The binder covers a largely hydrophobic surface, edged with aspartate and asparagine side chains, on the Glc-family PTS system IIA component from Sharpea. All structures and binding effects described here are inferred by computation, not observed in experiments.

Target sequence: MFHLFNRKKEDLIVAPFDGEMFSITKVNDPVFAQKMMGDGIALKSTKDKLTVCAPATGQLEVLFNTGHAFGIALESGVKVLVHIGLDTVNAQGDGFKVLNKKQGDFVKALDPIVEVDLVKLSKDYDTTVMVVVTEAAGKQITFKKPMHVALGDSLIQ

Starting minibinder, 86 residues: MSKDRVVTVKIIIGLIFVVDKYNGEEKTPKLSPEEAKNYMKSVFEESPVKELRVYGRGTNEELREFLRKLLELSKKYGVLPKQFIQ

At the start, binder residues I12, I13, L15, F17, V19 and T28 cover a patch formed by target P30, V31, F32, M36, M37 and F64. Binder K10 forms salt bridges with target D29 and D87, while binder Y55, R57 and I85 lie along the target stretch from D87 to Q92. Each variant is compared with the baseline, meaning the best design so far.

## Variant 1: K10→A + E26→Y + I85→H

This combination is predicted to be very harmful. In the baseline, binder K10 pairs with target D29 and D87, binder E26 grazes target P30, and binder I85 rests against target N90 and Q92. The variant cannot be placed reliably on the target. Alanine cannot form salt bridges, which is a plausible cause, although the other substitutions may contribute.

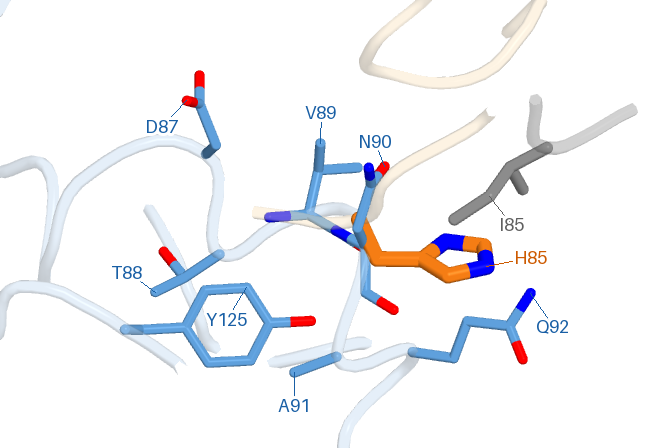
I85→H overlaid on the baseline pose near target D87, N90 and Q92, with the old side chain gray, the new one orange and target residues blue. In every panel, a dashed line is a polar contact in that particular model; the text counts only contacts that most of the models share.

## Variant 2: Q83→M

Q83→M is predicted to be harmful. This binder loop glutamine lightly touches target N90, and with methionine the binding arrangement becomes uncertain. Methionine has a similar length but no amide, so it may be a poorer neighbour for asparagine.

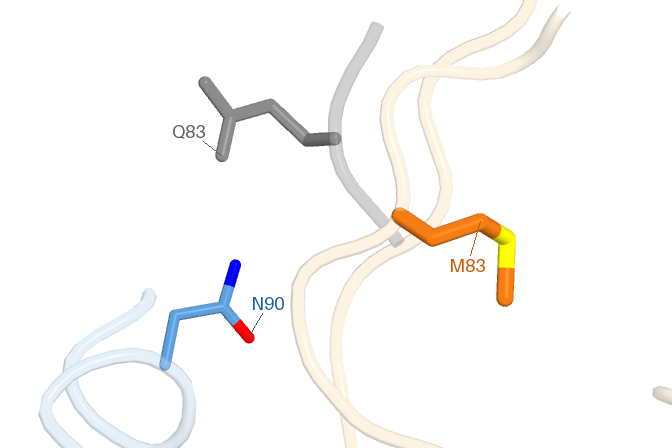
Q83→M overlaid on the baseline pose beside target N90.

## Variant 3: E26→W

A harmful effect is predicted for E26→W. The glutamate, on the binder's third strand, only brushes target P30. Aromatic rings often stack well against proline, but no dependable complex emerges here, so the contacts leave the result unexplained.

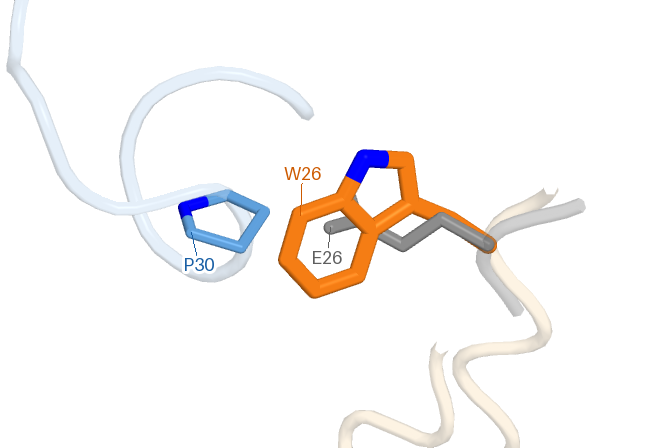
E26→W overlaid on the baseline pose beside target P30.

## Variant 4: T59→F

The loop substitution T59→F is predicted to be harmful. Binder T59 just reaches target F64, whereas the variant has no clear placement. A rigid ring may be hard to accommodate here, even beside another aromatic residue.

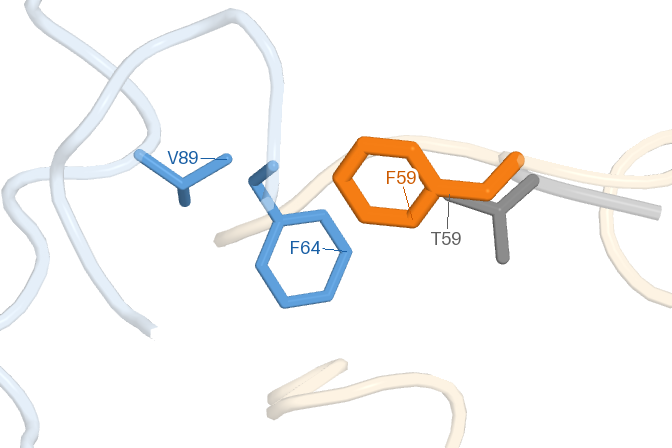
T59→F with target F64 and V89.

## Variant 5: Y55→I

Y55→I is predicted to be very helpful, and this variant replaces the starting design as the baseline. From the binder's fourth strand, isoleucine lies against target D87 and N90 as tyrosine did, and the backbone of binder G56 gains a hydrogen bond to N90. The smaller, β-branched side chain suits a strand and may let the neighbouring backbone settle against the target.

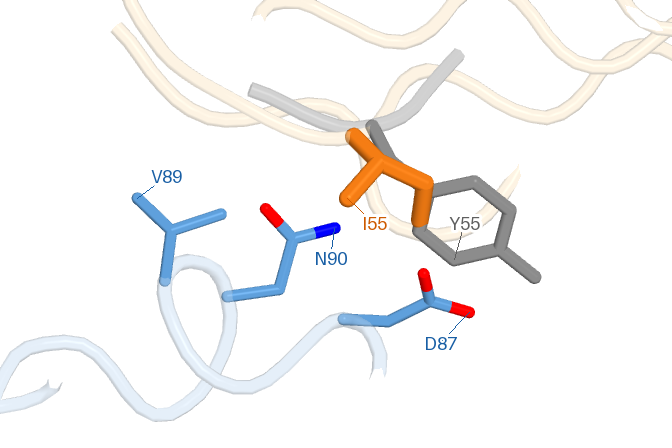
Y55→I with target D87, V89 and N90.

## Variant 6: T59→E

Predicted to be helpful, T59→E joins the baseline. The threonine's glancing contact with target F64 becomes fuller packing with glutamate. Its flexible methylene groups may lie against the ring while the charged tip stays in water.

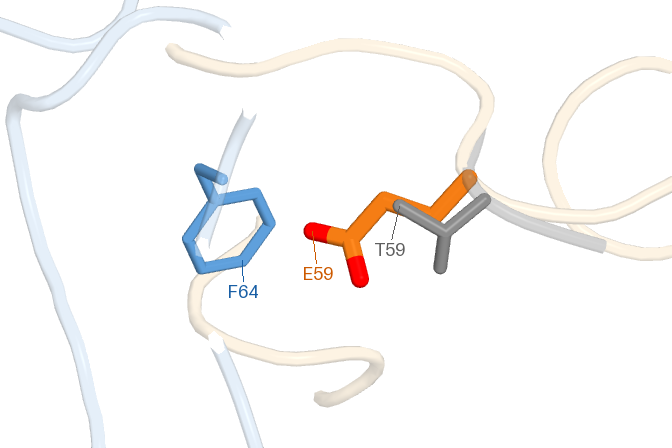
T59→E beside target F64.

## Variant 7: I12→W + F17→I + E59→M

Together, these substitutions are predicted to be very harmful. Binder strand residues I12 and F17 normally share the patch of target V31, F32, M36 and M37, and binder E59 meets target F64. The variant lacks a reliable placement. Enlarging one central side chain while shrinking another may spoil the fit, but their separate effects are unknown.

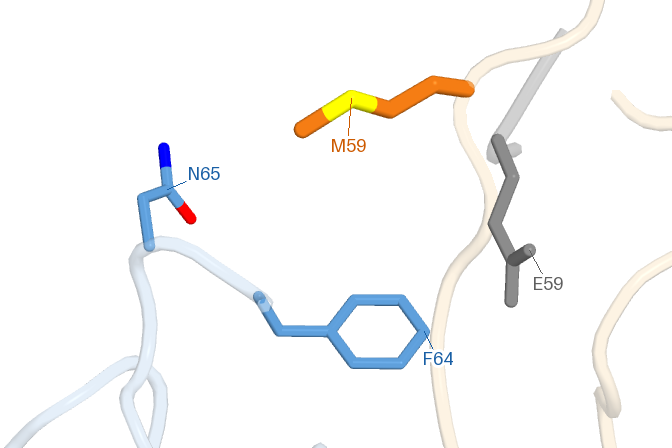
E59→M overlaid on the baseline pose near target F64 and N65.

## Variant 8: K30→A + I55→V + Q83→M

The prediction for this set is strongly harmful. Beforehand, binder K30 skims target M36 from the third strand, binder I55 contacts target D87 and N90, and binder Q83 brushes N90. Afterwards, the complex is poorly defined. Q83→M is unfavourable alone in variant 2, and shortening the other side chains may add to the cost.

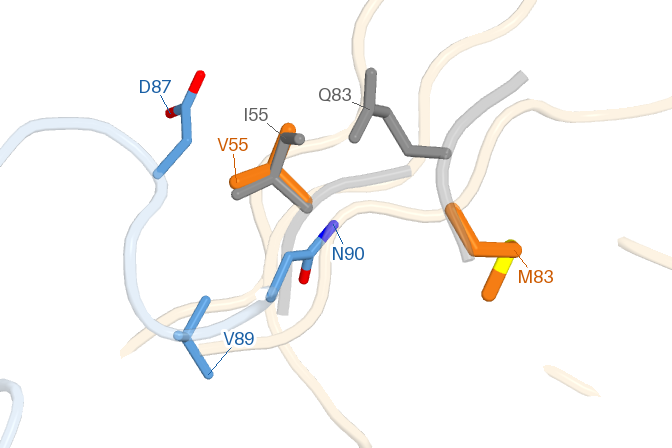
I55→V + Q83→M overlaid on the baseline pose near target D87, V89 and N90.

## Variant 9: I55→L + R57→M + F84→L

These changes are predicted to be very harmful. In the baseline, binder loop residue R57 hydrogen-bonds to target N65 and leans on V89, while binder F84 has no stable target contact. No trustworthy new contacts can be assigned. Losing arginine's polar tip may matter, as may leucine's different branching beside target D87 and N90.

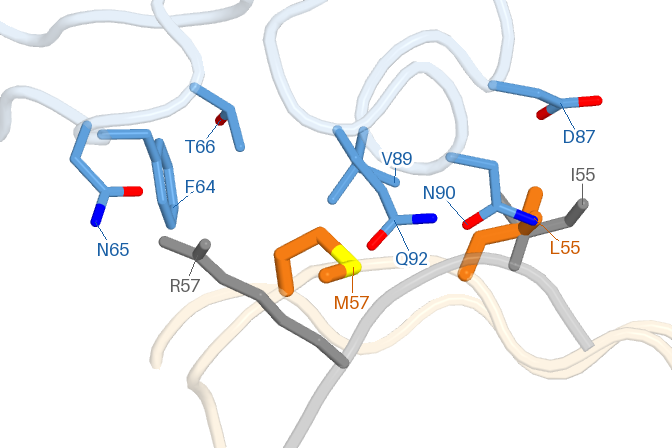
I55→L + R57→M overlaid on the baseline pose near target N65, D87, V89 and N90.

## Variant 10: T28→V + K30→W

A very harmful effect is predicted for this pair on the binder's third strand. T28 sits against target M36, which K30 only just reaches, and the variant's position on the target is unresolved. Either the lost hydroxyl or the added bulk could be responsible, and this variant alone cannot separate them.

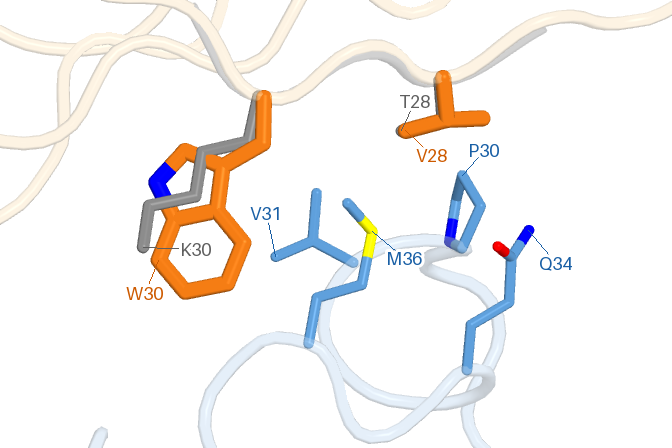
T28→V + K30→W overlaid on the baseline pose near target P30, V31, Q34 and M36.

## Variant 11: T28→V + L71→K

This pair is predicted to be harmless but brings no clear gain, so the baseline stays. Binder position 28 moves its contact from target M36 to V31, and position 71, in the second helix, has no lasting target contact either way. Binder E26 settles against target P30, while target N90 loses its packing with binder I55 and its hydrogen bonds to the V54 and G56 backbone. Since valine is tolerated here, K30→W is the likelier cause of variant 10's result.

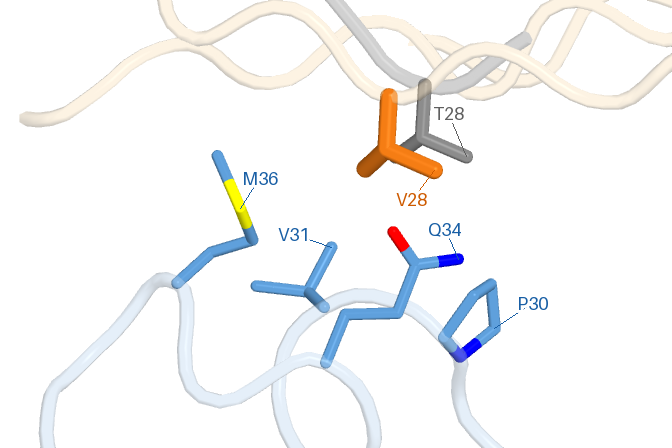
T28→V with target P30, V31, Q34 and M36.

## Variant 12: I55→H

I55→H is predicted to be very harmful. Histidine keeps the packing against target D87 and N90 and adds a hydrogen bond to D87. Target N90 gains a hydrogen bond with binder Q83 but loses those to the backbone of binder V54 and G56. Variant 11 loses the same backbone bonds without a net penalty, so they are probably not the whole explanation. As with tyrosine, a ring bearing polar groups may fit this site less well than isoleucine.

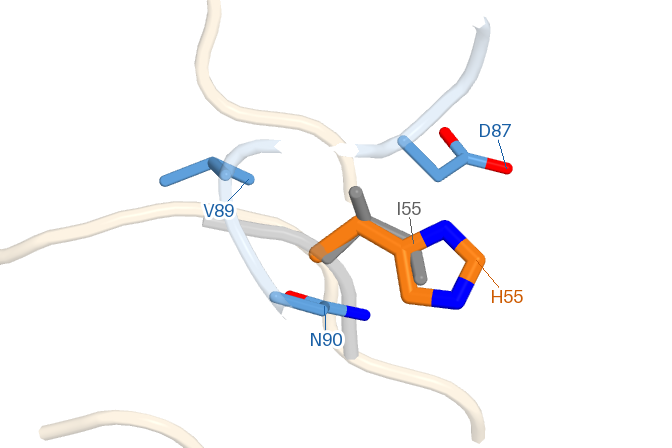
I55→H with target D87, V89 and N90.

## Variant 13: L15→K + P29→L

The pair is predicted to be helpful, and both substitutions enter the baseline. On the binder's second strand, lysine touches target M37 more lightly than L15 did. On the third, L29 grazes target M36 where proline had no consistent contact, and binder T28 gains packing against target P30. Replacing proline restores a backbone NH and may relax the strand, though neither substitution is tested alone.

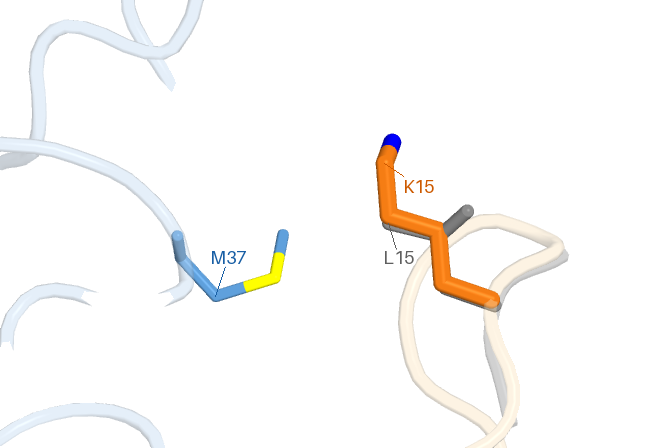
L15→K beside target M37.

## Variant 14: G56→F

For G56→F, the predicted effect is very harmful. This binder loop glycine hydrogen-bonds through its backbone to target N90, and phenylalanine leaves no convincing bound arrangement. The close approach may depend on glycine's small size or its unusual backbone freedom.

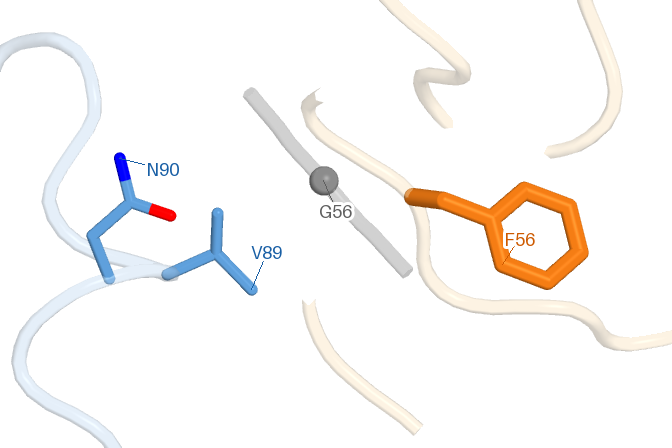
G56→F with target V89 and N90.

## Variant 15: I13→A + E26→L + L80→E

This set is predicted to be helpful and is carried forward whole. In the binder loop, A13 retains contact with target L81 but gives up M37 and F64. Binder L26 fits more closely against target P30 than glutamate did, and binder position 80 remains without a stable target contact. Binder T28 trades target P30 and M36 for packing against V31 and a hydrogen bond to Q34, while binder V54 loses its backbone bond to target N90. Better nonpolar coverage of P30 may contribute, but the gain belongs to the combination.

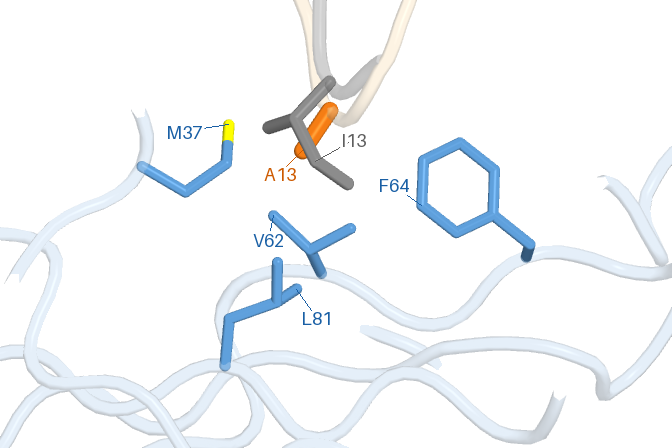
I13→A with target M37, V62, F64 and L81.

## Variant 16: K10→R + A13→W + Q83→L

These substitutions are predicted to be very harmful. Binder R10 keeps the salt bridge to target D29 but not D87, and binder position 83 loses its backbone hydrogen bond to target N90. Binder W13 spreads beyond target L81 onto residues including V62, I72 and K79, and hydrogen-bonds to E61.

The whole binder shifts. Its I12, I55 and R57 gain contacts with target L81, V89 and F64, respectively, but I12 leaves target V31 and F32, and binder T28 loses its bond to target Q34. Tryptophan may draw the binder off its original patch, although the shift cannot be assigned to one substitution.

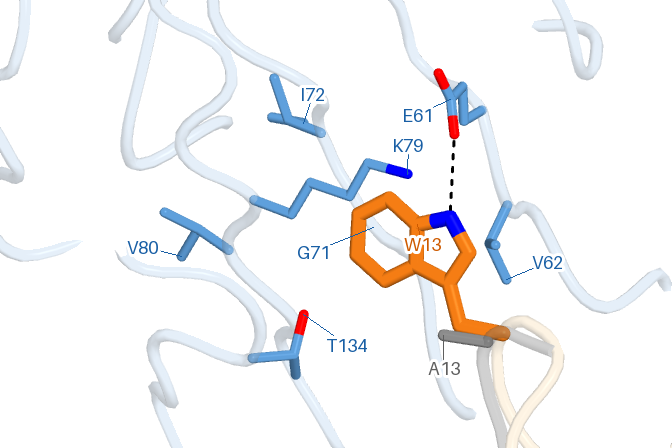
A13→W, with the old binder overlaid on the new pose, near target E61, V62, I72 and K79.

## Variant 17: E59→R

E59→R is predicted to be harmful and is not kept. Arginine still lies against target F64 and adds a hydrogen bond to target Q103, while binder T28 regains target M36. These contacts do not explain the decline, though the charge reversal may play a part.

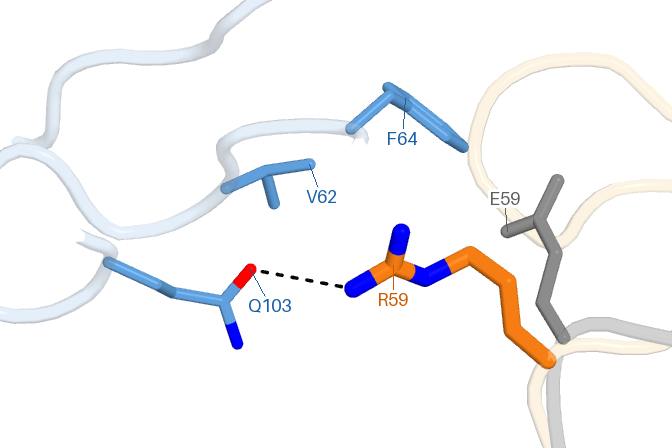
E59→R with target V62, F64 and Q103.

## The resulting design

Variant 15 is the best design overall, with a confidently modelled interface and much better predicted binding than the start. It carries I13→A + L15→K + E26→L + P29→L + Y55→I + T59→E + L80→E.

Final sequence: MSKDRVVTVKIIAGKIFVVDKYNGELKTLKLSPEEAKNYMKSVFEESPVKELRVIGRGENEELREFLRKLLELSKKYGVEPKQFIQ

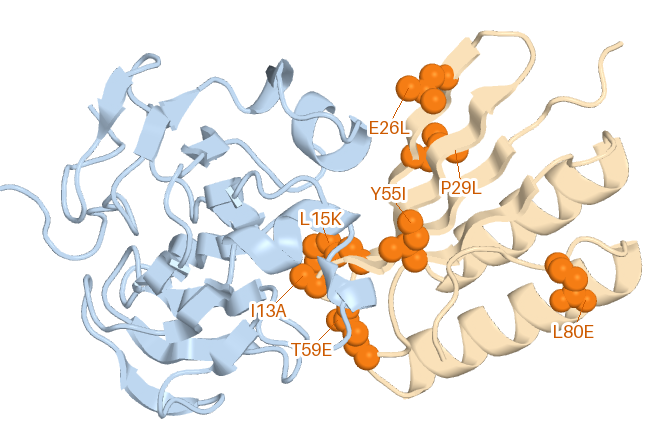
The whole final complex, with the target pale blue, the binder pale orange and side chains that differ from the start as orange spheres.

## What this target wants from a binder

The predictions favour a hydrophobic centre, with binder I12 and F17 covering target V31, F32, M36 and M37, and aliphatic V19 and L26 against target P30. Around it, the favoured design keeps lysine at binder position 10 to bridge target D29 and D87. Threonine at 28 hydrogen-bonds to target Q34, although valine is tolerated in an earlier baseline.

The clearest preferences, each from a lone substitution, are isoleucine at binder position 55 beside target D87 and glutamate at 59 against target F64. The predictions also favour keeping binder G56 and Q83 near target N90. Binder R57 and I85 complete this edge against target V89, N90 and Q92, and a small alanine suffices at binder position 13.

They argue against tyrosine or histidine at binder position 55, phenylalanine at 56, phenylalanine or arginine at 59, methionine at 83 and tryptophan at 26. Replacing K10 or placing tryptophan at 12, 13 or 30 also looks unfavourable, though that evidence comes only from combinations. On this surface, predicted binding appears to depend more on side chains that fit the existing arrangement than on extra bulk or added hydrogen bonds.